# Fitting a minibinder to a PIN-family toxin

The surface this binder covers combines a loop carrying arginine and histidine, a nonpolar patch around adjacent prolines, an exposed phenylalanine, and a tryptophan near the chain's end. It belongs to the putative PIN-family toxin component of a toxin-antitoxin system from unclassified Candidatus Kentron. An 84-residue minibinder meets it with its first and second helices.

Target sequence: MNIILDTNVIVSAMRSRHGASNQLLRLLGQRNWRANLSVPLLLEYEEVCKRIMPPLGISNEAIDEFLDYLCSICDHRSIFYLWRSKLPDADDDFLLELAVETGAEFIISFNKRDFPDTEKFGIQVLTPREFLQLMGDWP

Starting binder sequence: GEETYMKFKPFGEQFEELLDALDKTPLTEHEKEEIVDDHLEVIVLTIQDIMKAEDAGDEELKKELFEKLAKQFDDFEKTVKANQ

Predicted starting complex, target first:
């Protein structure tokens, strides 16, 4: 099962050990779920986390450790040139491109309004809780 | 910027206090996880909207979003207190 994790899920999971986002990431290494990651997406995770998490009490070192762990359990995909550091033209377009290219069945995000028209690509947008409920992993 | 960073700090401190208070309630672990998940969802989205408003230079929207964030934390606190 191929999935893509939106940045807001990563932020939520890093901020609290409670909640569906953290639970999803803990189970990711223990299930047949393939979280697909590209260099542009990883760079977005790093940029967003390092802007918002330090004032919320999470150090850059803790962010680096978390992202290193995430990289160790995700499938790395080369969709475009890997050495590019800038995000695509639209905030969500490259995330959709990754989902299409990897054959992802789900995009996991709190903000479904950012992903209009994904059904025409056979992609369903679910919150972390909805995904875990579908998998039988959220009581 | 530095001003936005300073505005986030009290929210970070409040979040830790609310998690500690929630842990002390008689709720089940599942009930605590659902409460955190419900409140964290809207808080994370509002924080991202604040960063977008800052990048756009929209100071009035940024102030409105910080007021929204404060209300979300107030709602979280009310939920925690209701279960003490």
């Amino acid at each position: 099962m191929n999935i893509i994790l939106d940045t807001n899920v990563i932020v939520s999971a890093m901020r609290s050990r409670h909640g569906a986002s953290n639970q999803l990431l803990r189970l990711l290494g223990q299930r047949n779920w393939r979280a697909n990651l590209s260099v542009p997406l990883l760079l977005e995770y790093e940029e967003v986390c390092k802007r918002i998490m330090p004032p919320l009490g999470i150090s850059n070192e803790a962010i680096d450790e978390f992202l290193d762990y995430l990289c160790s359990i995700c499938d790395h995909r080369s969709i475009f040139y890997l050495w590019r550091s800038k995000l695509p033209d639209a905030d969500d377009d490259f995330l959709l491109e990754l989902a299409v290219e990897t054959g992802a069945e789900f995009i996991i995000s709190f903000n479904k309004r950012d992903f209009p028209d994904t059904e025409k690509f056979g992609i369903q947008v679910l919150t972390p809780r909805e995904f875990l409920q579908l998998m039988g992993d959220w009581p | 910027g530095e001003e936005t960073y300073m505005k986030f700090k009290p929210f970070g401190e409040q979040f830790e206090e609310l998690l500690d208070a929630l842990d002390k309630t008689p709720l089940t672990e599942h009930e605590k996880e659902e409460i955190v998940d419900d409140h964290l969802e809207v808080i994370v989205l509002t924080i991202q909207d604040i960063m977008k408003a800052e990048d756009a230079g929209d100071e009035e929207l940024k102030k409105e979003l910080f007021e929204k964030l404060a209300k979300q934390f107030d709602d979280f606190e009310k939920t925690v207190k209701a279960n003490q």

All structures and binding effects here are computed, and none has been checked by experiment. Each candidate is made from the working design, the best so far, and compared with it. Residues belong to the binder unless identified as the target's.

## Along the binder's second helix

His30 rests against the target's Trp138 and Pro139. True or false: phenylalanine in place of His30 changes predicted binding very little?

True, and the working design stays as it is. Phenylalanine touches the same pair, suggesting that either ring can cover this patch.

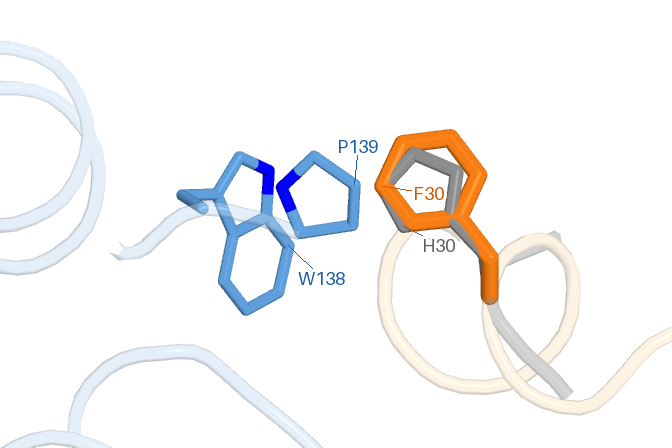
Phenylalanine (orange) in place of His30 (gray), with the target's Trp138 and Pro139 in blue. In every panel, a dashed line is a polar contact in that particular model; some don't hold up in repeat predictions, and the text doesn't count them.

Leu45 sits against the target's Asn8, Phe110 and Asn111. If we put serine in place of Leu45, does predicted binding go down?

Yes, it drops sharply, so leucine stays. No reliable bound arrangement emerges, but serine is probably too small and polar to fill the space beside the target's aromatic ring.

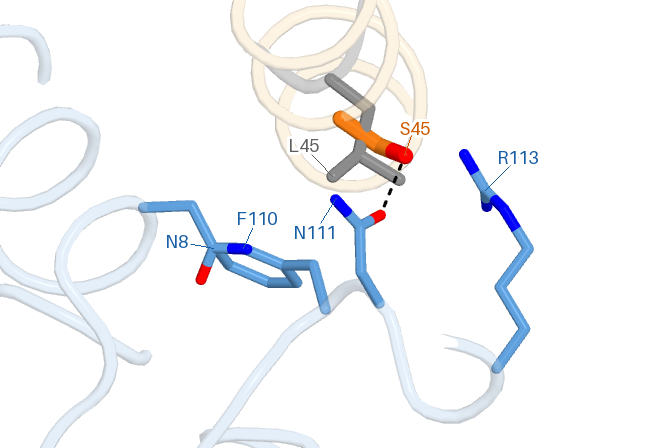
Serine in place of Leu45, with the target's Asn8, Phe110 and Asn111.

With glutamate in place of His30, the ring lying against the target's Trp138 and Pro139, how does the candidate compare with the working design?

It is predicted to bind far worse and is set aside. Its position on the target is uncertain. Since histidine and phenylalanine both serve here, a flexible, charged side chain may be a poor cover for these rings.

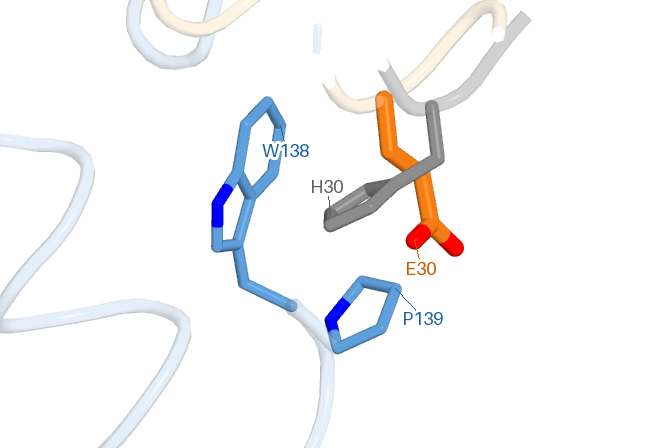
Glutamate in place of His30, with the target's Trp138 and Pro139.

## Around the target's Arg15 and His18

Glu16, on the first helix, forms a salt bridge with the target's Arg15. Should tryptophan in place of Glu16 be avoided?

Yes, predicted binding falls steeply, and glutamate stays. There is no dependable model of this complex, though a bulky, neutral ring cannot supply the charge pairing, which may account for the loss.

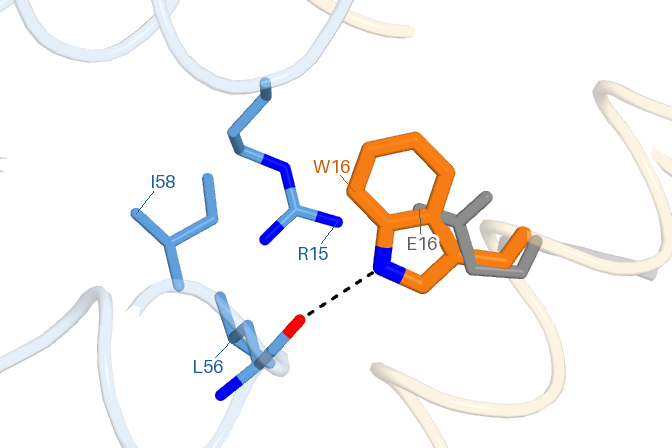
Tryptophan in place of Glu16, with the target's Arg15, Leu56 and Ile58.

Glu33, on the second helix, leans on the target's His18 and Trp138. Does aspartate in place of Glu33 make a weaker or stronger partner?

Stronger, by prediction, and this becomes the working design. Aspartate keeps both contacts and adds hydrogen bonds to the target's His18 and Gly19 backbone, while Lys32 also comes against that histidine. The shorter side chain seems to hold its carboxylate at a better distance from the loop.

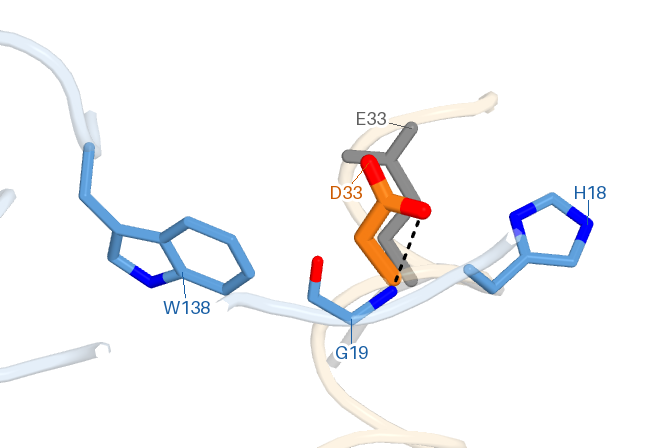
Aspartate in place of Glu33, with the target's His18, Gly19 and Trp138.

Asp20, on the first helix, grazes the target's Arg17, while Val36, on the second, touches the target's His18. True or false: tryptophan in place of Asp20, together with leucine in place of Val36, changes predicted binding very little?

False; modeled binding deteriorates greatly, and neither is kept. Tryptophan finds no lasting partner, and leucine meets the target's Ser16 instead. Lost are the contacts of Gly12, Phe15 and Asp23 with the target's Arg15, Ser16 and Arg17, respectively, although Leu40 gains contact with the target's Arg15. The first helix may be displaced, but neither substitution can be blamed alone.

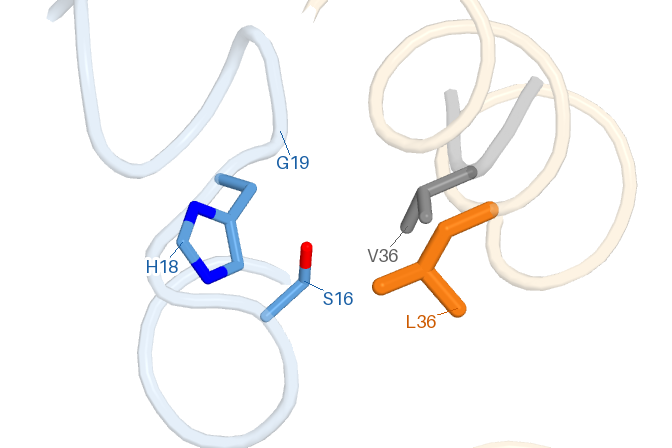
Leucine in place of Val36, with the target's Ser16, His18 and Gly19.

Gly12, on the first helix, hydrogen-bonds through its backbone to the target's Arg15. If we introduce isoleucine in place of Gly12, does predicted binding go down?

Yes, by a wide margin, so glycine stays. Isoleucine reaches the target's Pro55 and Leu56, but the hydrogen bond disappears. Tyr5 also trades contact with the target's Pro54 for a hydrogen bond to the target's Arg51 backbone. A branched side chain probably prevents the close approach that glycine allows.

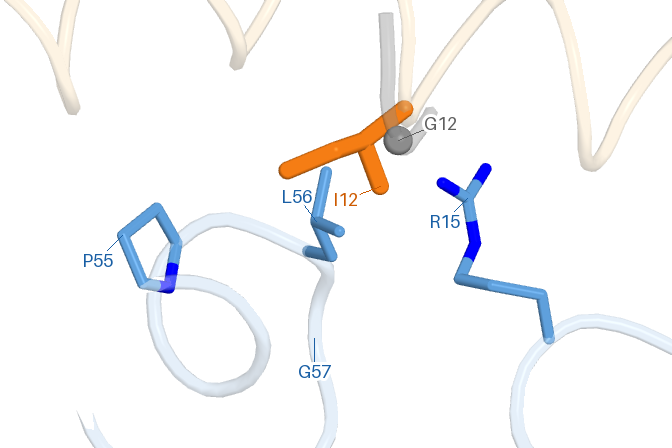
Isoleucine in place of Gly12, with the target's Arg15, Pro55 and Leu56.

## Against the rings of the target's Phe110, His18 and Pro55

Glu41, on the second helix, lies against the target's Phe110. With serine in place of Glu41, how does binding compare with that of the working design?

It is predicted to be far better, and serine is carried forward. It still touches the ring, and Leu45 gains contact with the target's Asn8, although Gly12 and Phe15 lose their respective links to the target's Arg15 and Ser16. A small, uncharged residue may let the second helix settle more closely.

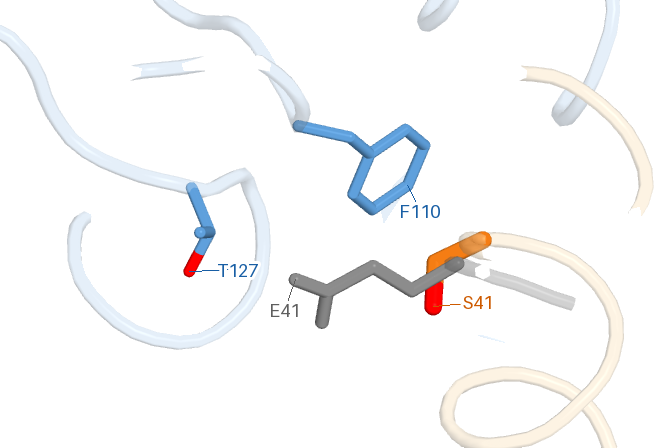
Serine in place of Glu41, with the target's Phe110 and Thr127.

Asp33 hydrogen-bonds to the target's His18 and Gly19 and touches its Trp138. Should leucine in place of Asp33 be avoided?

Yes, computed binding drops heavily, and aspartate stays. Leucine touches the target's His18, Gly19, Trp138 and Pro139, but its side chain cannot hydrogen-bond. Among other shifts, His30 gains a hydrogen bond to the target's Pro139 backbone and Glu29 loses a salt bridge to the target's Arg17. Nonpolar contact apparently cannot replace aspartate's polar anchoring.

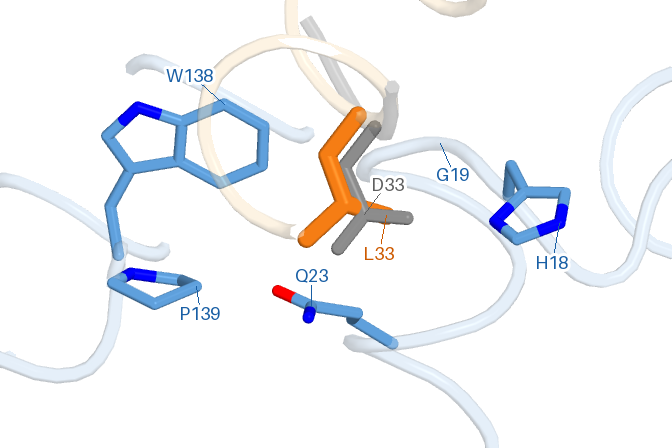
Leucine in place of Asp33, with the target's His18, Gly19, Trp138 and Pro139.

Phe8, on the first helix, rests on the target's Pro55. Is the candidate with leucine in place of Phe8 a weaker or stronger partner?

Stronger, the prediction suggests, and it becomes the working design. Leucine keeps the proline contact, though Lys9 loses its own. Ile47 now reaches the target's Leu56, and the Met51 backbone hydrogen-bonds to the target's Arg51. Less bulk may help the neighboring helix fit this patch.

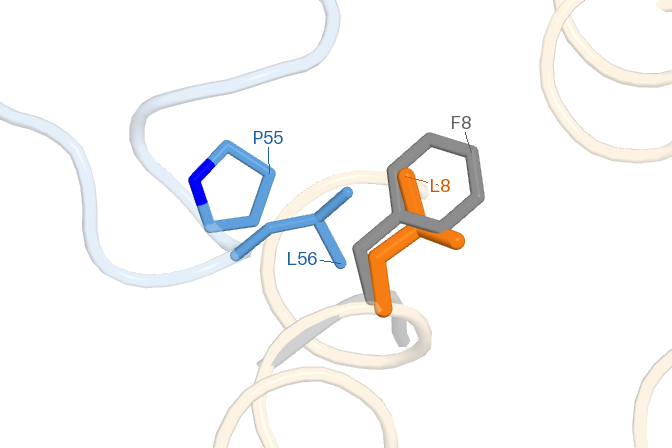
Leucine in place of Phe8, with the target's Pro55 and Leu56.

Val36 and Ser41 touch the target's His18 and Phe110, respectively. True or false: lysine in place of Val36, with glutamine in place of Ser41, leaves predicted binding nearly unchanged?

False; it is predicted to deteriorate severely, and both are discarded. Glutamine keeps the phenylalanine contact, while lysine only brushes the target's Ser16, which Leu40 now meets. The target's His18 loses its hydrogen bonds with Asp23 and Asp33 and its contact with Lys32. Longer side chains may crowd either site, but their effects cannot be separated.

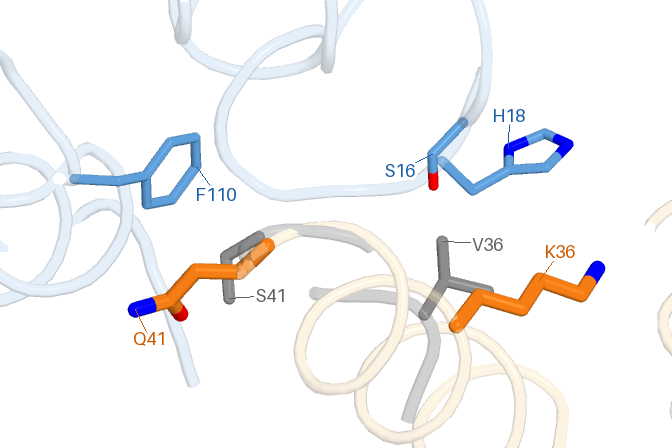
Lysine in place of Val36 and glutamine in place of Ser41, with the target's Ser16, His18 and Phe110.

## The target's arginines and their neighbors

On the first helix, Glu16 pairs with the target's Arg15, and Leu19 just skims the target's Arg15 and Ser16. If we put aspartate in place of Glu16 and glutamate in place of Leu19, does predicted binding go down?

No, it goes up, and both join the working design. Asp16 keeps the salt bridge, while Glu19 hydrogen-bonds to the target's Ser16 and touches its His18. Gly12 and Phe15 regain their links to the target's Arg15 and Ser16. The pair seems to match this polar stretch better, though neither substitution is tested alone.

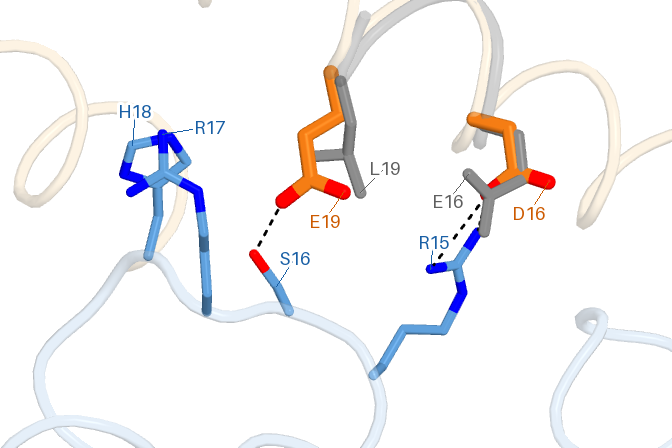
Aspartate in place of Glu16 and glutamate in place of Leu19, with the target's Arg15 through His18.

Glu29, early in the second helix, forms a salt bridge with the target's Arg17. With leucine in place of Glu29, how does the candidate compare?

It is expected to bind comparably, and glutamate stays. Leucine gives up the bridge and scarcely reaches the target's His18. The bridge may be dispensable because Asp23 also pairs with that arginine.

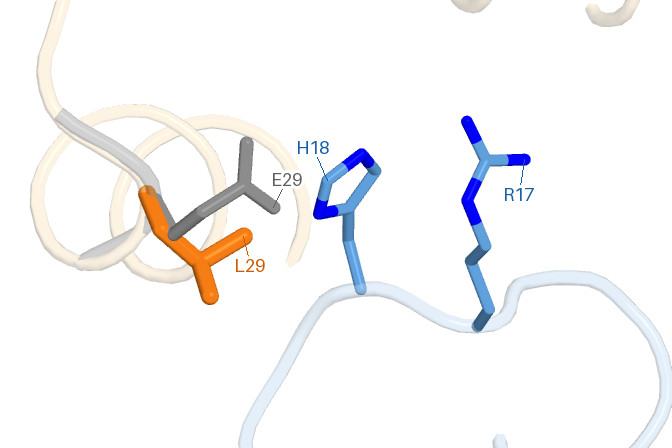
Leucine in place of Glu29, with the target's Arg17 and His18.

Tyr5, early in the first helix, covers the target's Pro54 and Pro55. Should glutamate in place of Tyr5 be avoided?

Not necessarily; the predicted effect is neutral, though tyrosine is retained. Glutamate touches only the target's Pro55, so covering both prolines seems to add little.

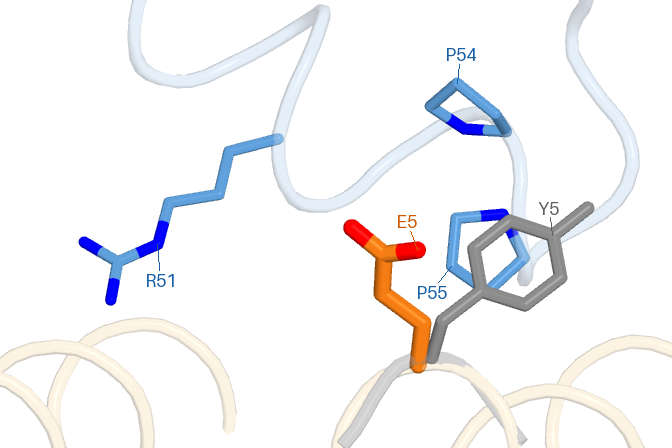
Glutamate in place of Tyr5, with the target's Arg51, Pro54 and Pro55.

Phe15, on the first helix, lies against the target's Arg15 and Ser16. Does leucine in place of Phe15 make a weaker or stronger partner?

Apparently neither, by prediction, so phenylalanine stays. Leucine keeps only the arginine contact, while Glu19 and Asp37 slip away from the target's His18 and Gly19, respectively. A smaller nonpolar side chain against the arginine may be enough.

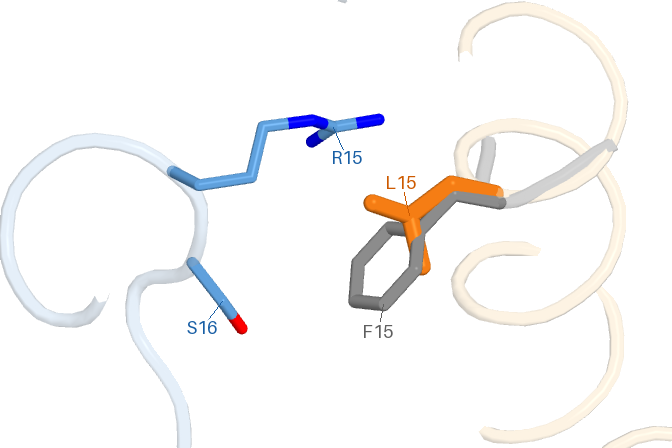
Leucine in place of Phe15, with the target's Arg15 and Ser16.

Asp55, late in the second helix, forms a salt bridge with the target's Arg51. True or false: asparagine in place of Asp55 makes little difference to predicted binding?

True, and the working design is unchanged. Asparagine hydrogen-bonds to the same arginine, suggesting that a neutral polar partner suffices.

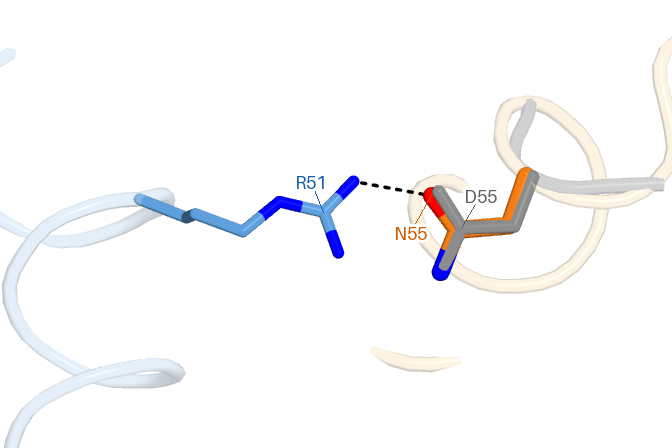
Asparagine in place of Asp55, with the target's Arg51.

Asp23, on the first helix, forms a salt bridge with the target's Arg17 and a hydrogen bond with its His18. If we introduce proline in place of Asp23, does predicted binding go down?

No, it holds steady, though aspartate is kept. Proline makes no persistent target contact, and Glu19 loses touch with the target's His18. The contacts do not explain this tolerance.

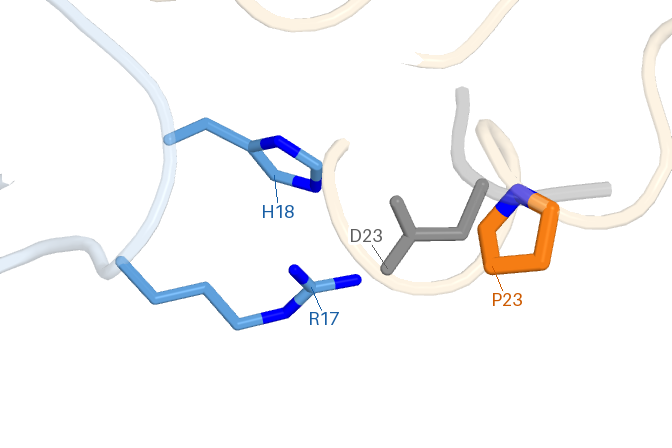
Proline in place of Asp23, with the target's Arg17 and His18.

## The whole interface

The best design carries leucine in place of Phe8, aspartate in place of Glu16, glutamate in place of Leu19, aspartate in place of Glu33 and serine in place of Glu41. It is predicted to bind far better than the start, with a confidently modeled interface.

Final binder sequence: GEETYMKLKPFGEQFDELEDALDKTPLTEHEKDEIVDDHLSVIVLTIQDIMKAEDAGDEELKKELFEKLAKQFDDFEKTVKANQ

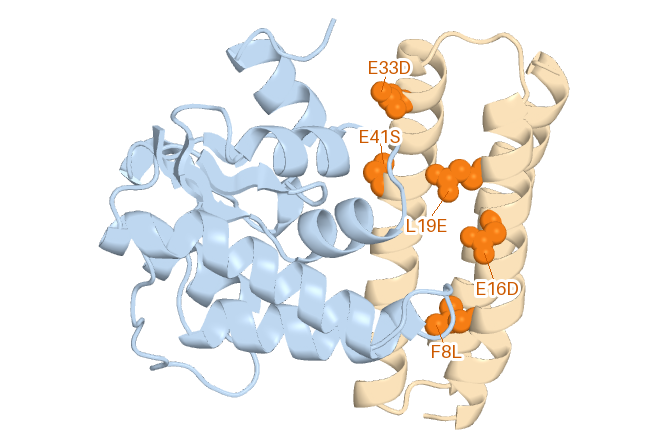
The final complex, with the target pale blue, the binder pale orange and side chains that differ from the start as orange spheres.

On the second helix, the predictions favor a short acidic residue at 33 to hydrogen-bond with the target's His18 and Gly19, and a small serine at 41 with a nonpolar leucine at 45 beside the target's Phe110. Position 30 suits a ring against the target's Trp138 and Pro139. Asp37 and Asp38 pair with the target's Arg129, and Leu40, Val44, Ile47 and Met51 add nonpolar contact, though no candidate varies them.

On the first helix, they favor leucine over phenylalanine at 8, glycine at 12, and acidic residues at 16 and 19, taken together, facing the target's Arg15 and Ser16. Positions 5, 15, 23, 29 and 55 each tolerate the substitution tried.

The predictions argue against bulk at 12 or 16, glutamate at 30, leucine at 33 and serine at 45. They also discourage long side chains at 41 and, on the evidence of paired substitutions only, larger residues at 20 and 36.